Scientist: How does a binder grip a mostly helical surface where acidic side chains surround greasy ones? That is the problem at this site on SdhE, an FAD assembly factor from Alphaproteobacteria. Our binder is a nanobody, numbered sequentially along its chain.

Target sequence: MRAWHRGTKEMDLILGGFVDRHAETLADGELDALEALMEEPDQDLYRWVSGAEAVPARHRPMVERIARDFGLSPDH

Starting nanobody: QVKLEESGGGSVQTGGSLRLTCAASGRTSGLFGMGWFRQAPGKEREFVSGILRSRKGTGYADSVKGRFTISRDNAKNTVDLQMNSLKPEDTAIYYCAAARYVRGIFDPERVDYWGQGTQVTVSS

Predicted starting complex, target first:
């Protein structure tokens, strides 16, 4: 079993919604950071975005941005 | 709000080559994964190849490694699949795929956008 099989439904909603709202206005460096974050396991992403686990420093700026966006709109 | 258009399909003999191109239009900045799936008659749609927005990550199905090469041009919003040393087993409809989540191009259920498909036929 590989670590990259299908992620959770929750991460699809969070990341899909964030990308739909912001990807066209993110700078290239921000898009690079988002890509790097997306390569992490879905379980870690969910725990970081939800606040259940401390965010690694390398990902903190992007995770904080996603968490603010998600926490304000439950209908993504 | 993303449209994917494939081109370059056709018929060739065993050992031949084809180059498929997928052009993306619309809101393309969020397409972190792009790639190709294929479906032969009577079979399920299967992953062929994928590439990340950064082009640092590429993936290939074992059956095509060493014969197919994927590339991506973000300025043109295109993804190409160079298919060399074609075999009759490569005969299928080839679909361009794009996903807002980088791992989504490995799982057809997580692909966000599909092209119409282009036929590739490899004769003996």
């Amino acid at each position: 079993m590989r670590a990259w099989h299908r992620g959770t439904k929750e991460m699809d909603l969070i990341l899909g919604g964030f990308v739909d709202r912001h990807a066209e206005t993110l700078a290239d460096g921000e898009l690079d950071a988002l890509e790097a974050l997306m390569e992490e396991p879905d379980q870690d992403l969910y725990r970081w975005v939800s606040g259940a686990e401390a965010v690694p420093a390398r990902h903190r700026p992007m995770v904080e941005r996603i968490a603010r966006d998600f926490g304000l709109s439950p209908d993504h | 709000q993303v449209k994917l258009e494939e081109s370059g399909g056709g018929s060739v003999q065993t050992g031949g080559s084809l180059r498929l191109t997928c052009a993306a239009s619309g809101r393309t900045s969020g397409l972190f994964g792009m790639g190709w799936f294929r479906q032969a008659p009577g079979k399920e749609r299967e992953f062929v190849s994928g590439i990340l927005r950064s082009r640092k990550g590429t993936g290939y199905a074992d059956s095509v490694k060493g014969r197919f090469t994927i590339s991506r041009d973000n300025a043109k919003n295109t993804v190409d699949l160079q298919m060399n040393s074609l075999k009759p087993e490569d005969t299928a409809i080839y679909y361009c795929a794009a996903a807002r989540y980088v791992r989504g191009i490995f799982d057809p259920e997580r692909v966000d956008y599909w092209g119409q498909g282009t036929q590739v036929t490899v004769s003996s």

Colleague: Burying a carboxylate costs it its water, so it needs a charged or hydrogen-bonding partner, while nonpolar patches need a fitting shape. Every structure and binding outcome here is computed, not measured. Each round makes swaps in the template, the best binder so far, and is judged against it.

Scientist: Does R53Q/R103Y make the nanobody bind better?

Colleague: No, it is predicted to bind worse. In the template, R53 in CDR2 forms salt bridges with target D28 and D32, while R103 in CDR3 hydrogen-bonds to the backbone of target E39. The variant has no reliable pose. Removing positive charge beside an acidic surface is a plausible cause.

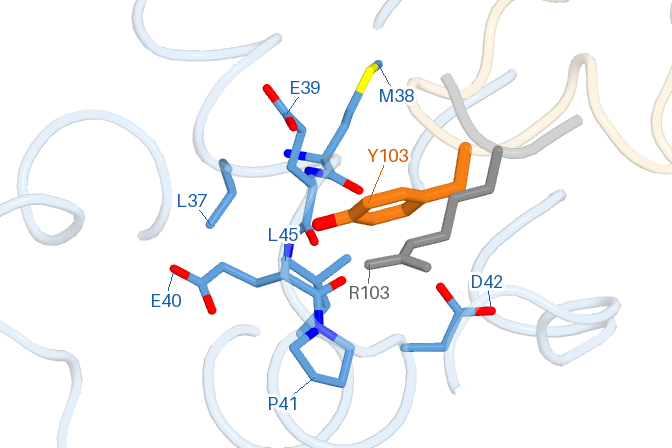
R103Y laid onto the template's pose near target E39 and D42, with the old side chain gray, the new one orange and target residues blue. The close-ups each come from a single predicted structure, whose polar contacts are dashed; some don't hold up in repeat predictions, and the text doesn't count them.

Scientist: Does R27D/Y101K hold on as well as the template?

Colleague: No, its predicted hold is weaker. R27 in CDR1 lies against target E24, and Y101 in CDR3 covers target L15 and M38. Aspartate might be repelled, and lysine might bring charge onto a greasy patch, but no convincing pose emerges to check.

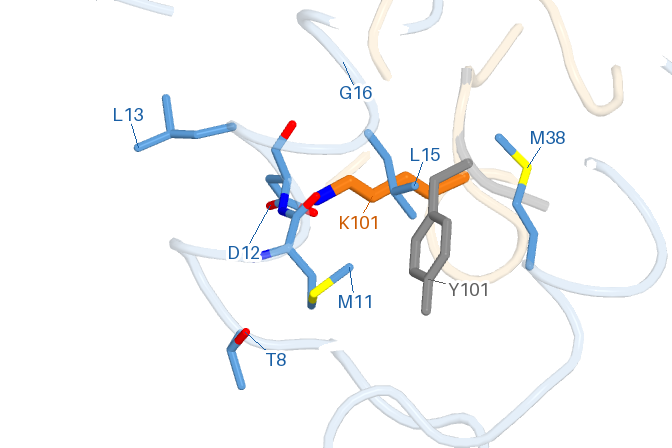
Y101K overlaid on the template's pose near target D12, L15 and M38.

Scientist: Would G30S/R103K compromise the hold?

Colleague: Unlikely; the predicted hold stays about the same. Serine, like glycine, only grazes target V19 and A23. K103 trades a backbone bond at target E39 for one at E40 and adds a salt bridge to D42. Meanwhile CDR1 loses contacts with target E24, so gains and losses may cancel. Neither swap is kept.

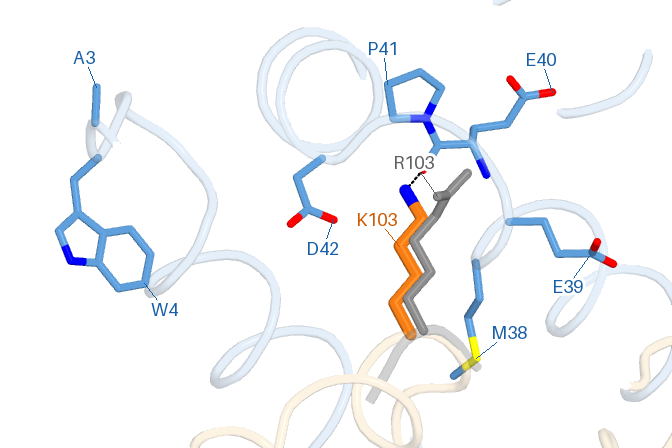
R103K beside target E39, E40 and D42.

Scientist: How does G30E/R53F affect recognition?

Colleague: Recognition is predicted to suffer, and the complex cannot be placed with confidence. Glutamate adds bulk and negative charge near target E24, while phenylalanine cannot pair with target D28 or D32. Either could be responsible.

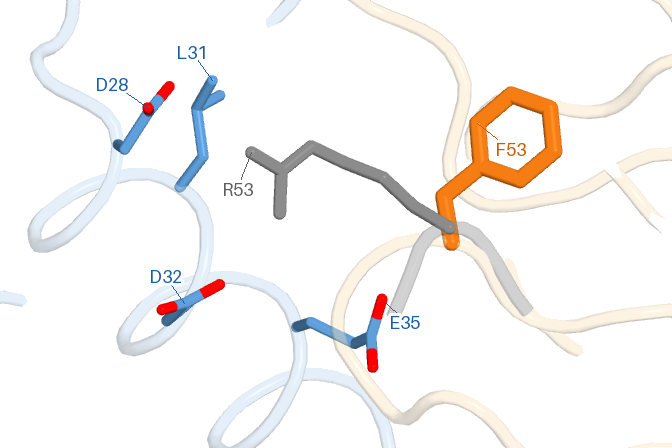
R53F overlaid on the template's pose near target D28, L31 and D32.

Scientist: What happens to affinity with S29Y/G30D?

Colleague: Predicted affinity falls. The binder's S29 hydrogen-bonds to target E24 and nestles against A23. A rigid ring may fit badly there, and aspartate adds another acid nearby, though the pose is too uncertain to tell.

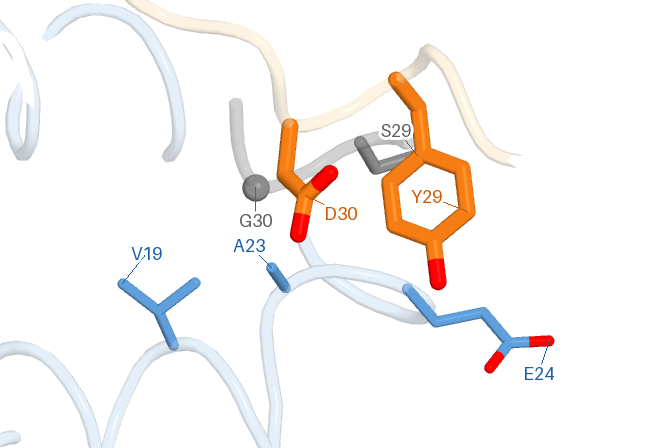
S29Y/G30D near target V19, A23 and E24.

Scientist: Does R100N/Y101G improve binding?

Colleague: No, computed binding worsens, with no dependable pose. R100 in CDR3 lies along target G16 and V19 and forms a salt bridge with D20. Asparagine lacks that reach and charge, and glycine leaves nothing to cover target L15.

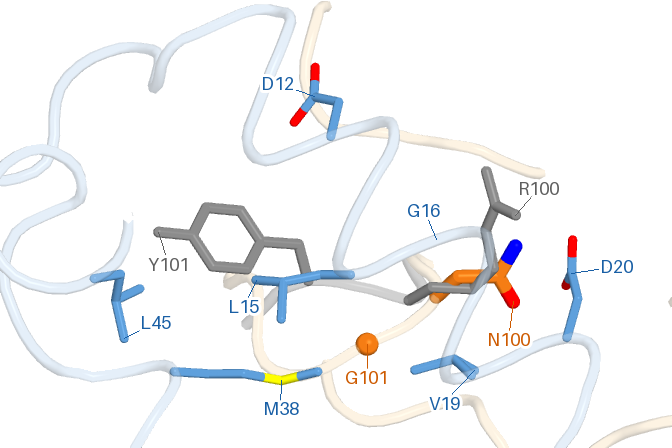
R100N/Y101G overlaid on the template's pose near target L15, G16 and D20.

Scientist: Does R27T/V102I keep its grip?

Colleague: It is expected to grip less well, and no clear binding mode appears. Threonine probably cannot reach the backbone of target D20 as R27 does. Isoleucine enlarges a side chain already resting on target M38 and E39, so crowding is also possible.

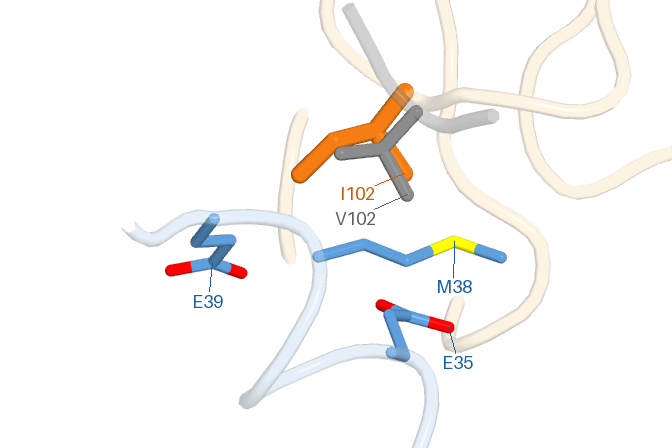
V102I beside target E35, M38 and E39.

Scientist: Is S54L/R110K likely to weaken the hold?

Colleague: Yes, the prediction is a weaker hold, without a settled pose. Leucine removes the hydroxyl that S54 in CDR2 offers target E35. R110 in CDR3 bridges target D12 and D42; lysine keeps the charge but may span them less well than arginine's broad tip.

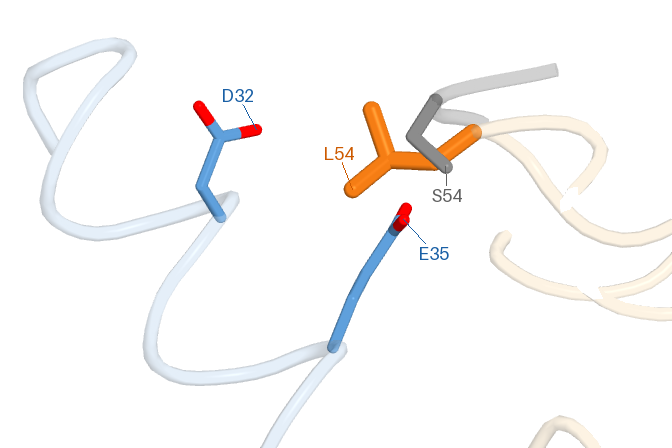
S54L near target D32 and E35.

Scientist: Can you help me understand what R53K/E109D does to recognition?

Colleague: Modelled recognition suffers although both charges are preserved. The binder's E109 has no lasting target contact, which casts suspicion on replacing R53. But shortening E109 could disturb CDR3, and there is no trustworthy pose to decide between them.

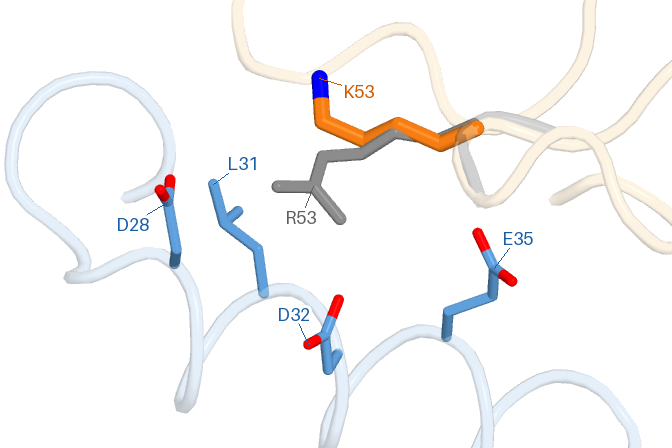
R53K overlaid on the template's pose near target D28, D32 and E35.

Scientist: Where does affinity go with S29N/R53W?

Colleague: Down, in the prediction, and the pose is unresolved. Asparagine may not reproduce serine's bonding to target E24. Tryptophan could cover target L31, but brings no charge for the neighbouring aspartates.

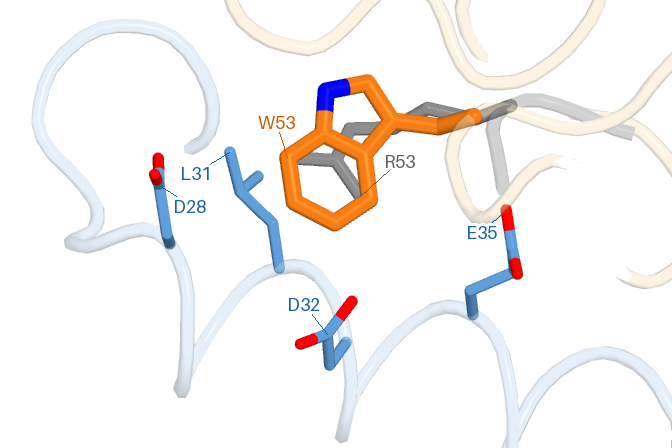
R53W near target D28, L31 and D32.

Scientist: Does Y101I/V102T bind better?

Colleague: Yes, predicted binding goes up greatly. Tyrosine touched target L15, M38 and D42; isoleucine sits against D12 and L15, giving up the hydrogen bond to D42. Threonine keeps valine's contact with target M38 and adds a hydrogen bond to E39. It is about valine's size but carries a hydroxyl, which seems apt where greasy meets acidic. The swaps share the credit, and this becomes the template.

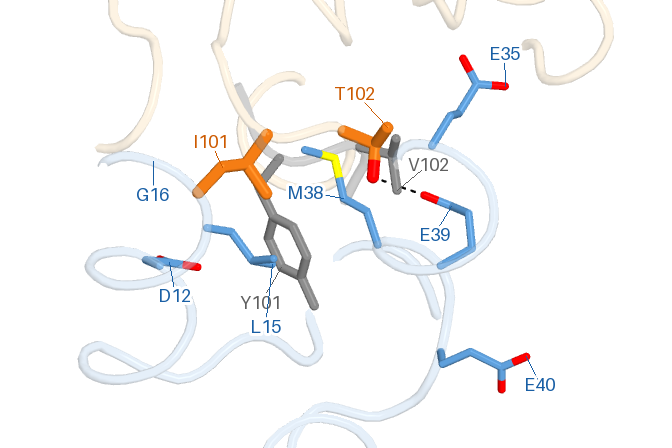
Y101I/V102T beside target D12, L15, M38 and E39.

Scientist: Does R53L/F106L hold on as well?

Colleague: No, the modelled hold is far weaker, with no credible pose. In this template, R53 touches target L31 and pairs with D32, and leucine could replace only the nonpolar part. F106 in CDR3 rests on target W4, so an aromatic contact goes too.

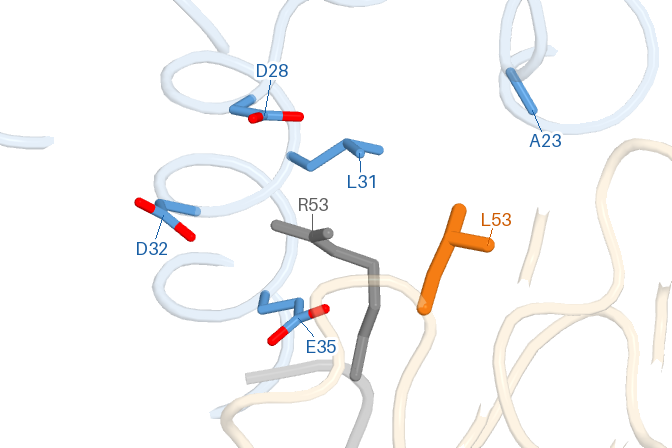
R53L near target L31, D32 and E35.

Scientist: Would G57P/R103K compromise binding?

Colleague: Unlikely; the hold is predicted to tighten. R103 already bonded to the backbone of target M38 and paired with D42. Lysine keeps both, loses contact with target G7, and adds the E40 backbone and packing against E39. G57 only brushed target W4, and proline makes no lasting contact, though it may stiffen CDR2. R103K brought no net gain alongside G30S, so its partner or the changed CDR3 may matter. Both swaps enter the template.

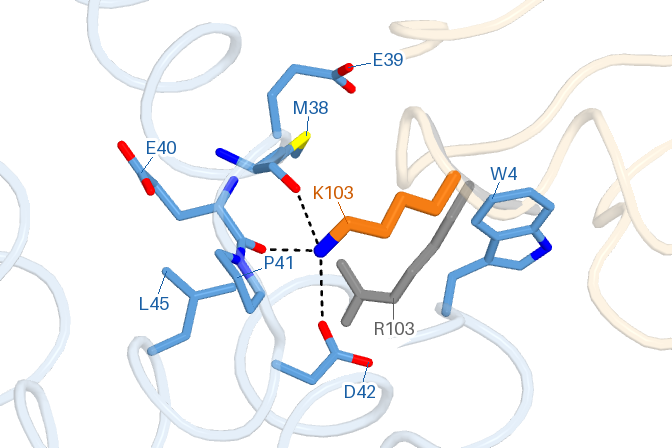
R103K beside target M38, E39, E40 and D42.

Scientist: What is the effect of R27M/D107I on recognition?

Colleague: Predicted recognition suffers badly, and the pose becomes unreliable. Methionine is long but cannot donate R27's hydrogen bond to the backbone of target D20. The binder's D107 has no stable target contact, so any harm from replacing it is probably indirect.

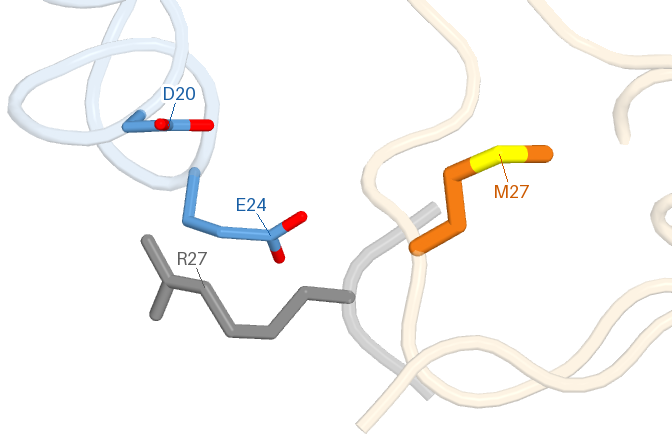
R27M overlaid on the template's pose near target D20 and E24.

Scientist: What does T102V/K103R do to affinity?

Colleague: Computed affinity falls when these starting residues return. Valine loses the hydrogen bond to target E39 and scarcely reaches M38. Arginine pairs with target D12 and D42 but abandons the M38 and E40 backbone. New contacts, including binder K56 with target E39 and binder I101 with target G16 and M38, do not compensate. That suggests well-placed hydrogen bonds can outweigh extra salt bridges.

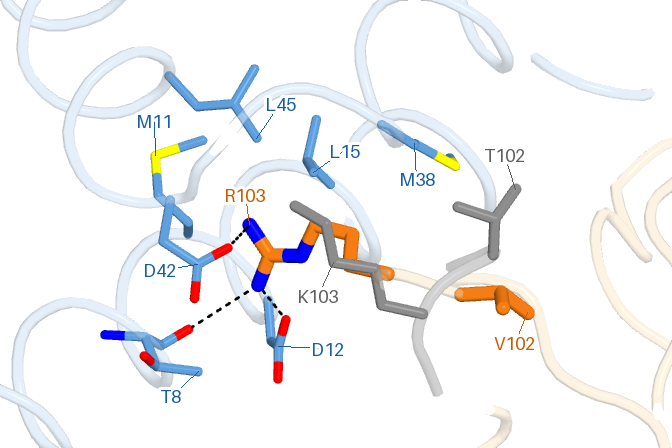
T102V/K103R near target D12, M38 and D42.

Scientist: Is binding stronger with S54R/F106T?

Colleague: No, it is predicted to be weaker. Arginine replaces serine's side-chain hydrogen bond with salt bridges to target E35 and E39, and binder R53 also pairs with E35. However, binder T102 loses its bond to target E39, perhaps through competition. Position 106 has no persistent target contact before or after, though it could support the loop.

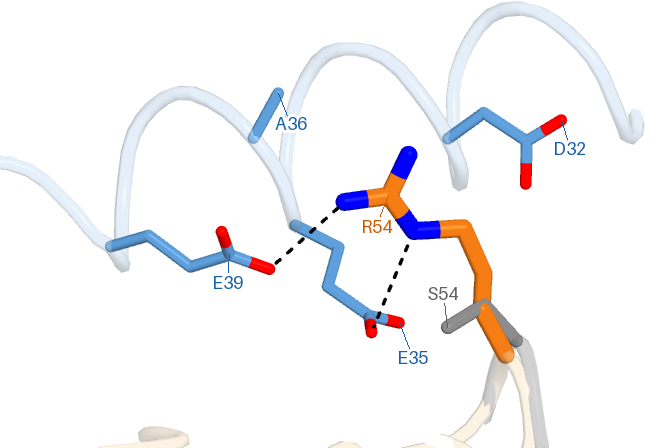
S54R beside target E35 and E39.

Scientist: Does F32I/S54E still hold on as firmly?

Colleague: No, far less firmly in the prediction, with no well-defined pose. F32 in CDR1 covers target V19, L31, L34, E35 and M38, probably too wide a patch for isoleucine. Glutamate also puts a like charge beside target E35.

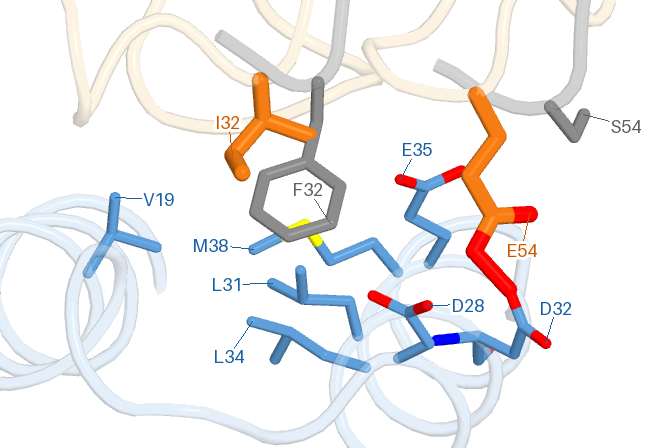
F32I/S54E near target L31, L34, E35 and M38.

Scientist: Would T28N/F32L put the hold at risk?

Colleague: Yes, a large loss is predicted. Leucine fails to keep phenylalanine's contacts. N28 touches target E24 but loses threonine's backbone bond to it, and binder S29 loses its bonds there too. CDR2 gains salt bridges and binder L31 reaches target A23, without making up the loss. The ring may hold CDR1 in place, though the swap at 28 could also shift it.

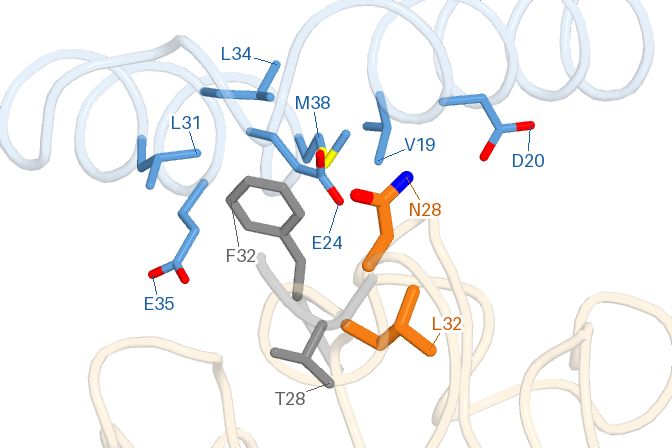
T28N/F32L near target V19, E24, L31 and M38.

Scientist: How does S29R/A99S change recognition?

Colleague: Predicted recognition improves. Arginine gives up serine's side-chain bond to target E24 but keeps the backbone one. It also bonds to the backbone of target A23 and L26, lies against L31 and forms a salt bridge with D28, a reach that tyrosine and asparagine lack. Binder L52 and R100 gain packing against target E39 and D20, respectively. Position 99 stays out of steady contact, so arginine is the likelier contributor, though it is never tried alone. Both swaps are kept.

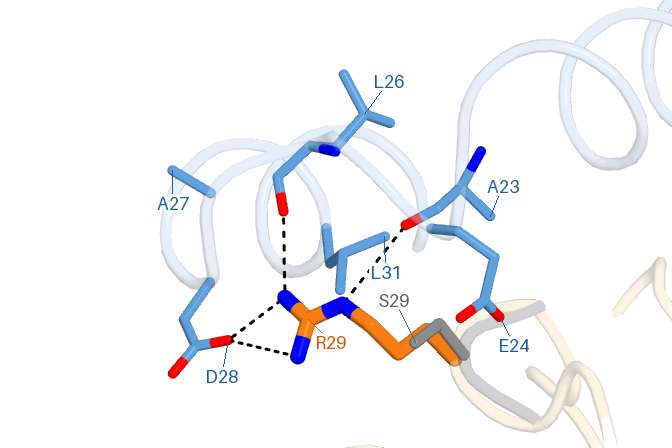
S29R beside target A23, E24, L26, D28 and L31.

Scientist: Which design comes out best overall?

Colleague: That one, carrying S29R/G57P/A99S/Y101I/V102T/R103K. It has a confidently modelled interface and is predicted to bind far better than the starting nanobody.

Final sequence: QVKLEESGGGSVQTGGSLRLTCAASGRTRGLFGMGWFRQAPGKEREFVSGILRSRKPTGYADSVKGRFTISRDNAKNTVDLQMNSLKPEDTAIYYCAASRITKGIFDPERVDYWGQGTQVTVSS

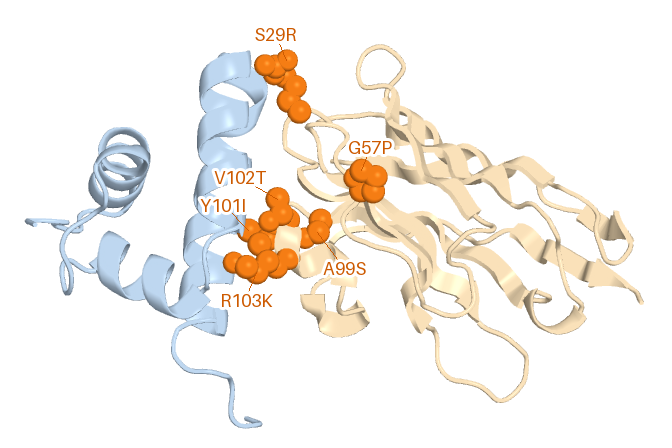
The final complex, with the target pale blue, the binder pale orange and side chains that differ from the start as orange spheres.

Scientist: So what does this target want from a binder?

Colleague: The predictions favor a nonpolar centre edged with well-placed positive charges and hydrogen-bond donors. At the centre, binder F32 spreads an aromatic ring over target V19, L31, L34 and M38, while the compact I101 covers target L15.

Around it, binder R27 and R29 reach the target backbone from D20 to L26, with R29 also pairing with D28. Binder R100 pairs with target D20, R110 with D12 and D42, and K103 with D42 and the nearby backbone. Small hydroxyl side chains suit binder 54 and 102, facing target E35 and E39, and binder T28 keeps a backbone bond to target E24. Every variant replacing binder R53 fares worse, although its final contacts, with target L31 and E35, include no salt bridge and do not fully explain why.

The predictions disfavor new acids in CDR1 or CDR2, smaller aliphatic side chains at 32, and added salt bridges that displace existing hydrogen bonds. Because the swaps all come in pairs, each single-position preference remains an inference.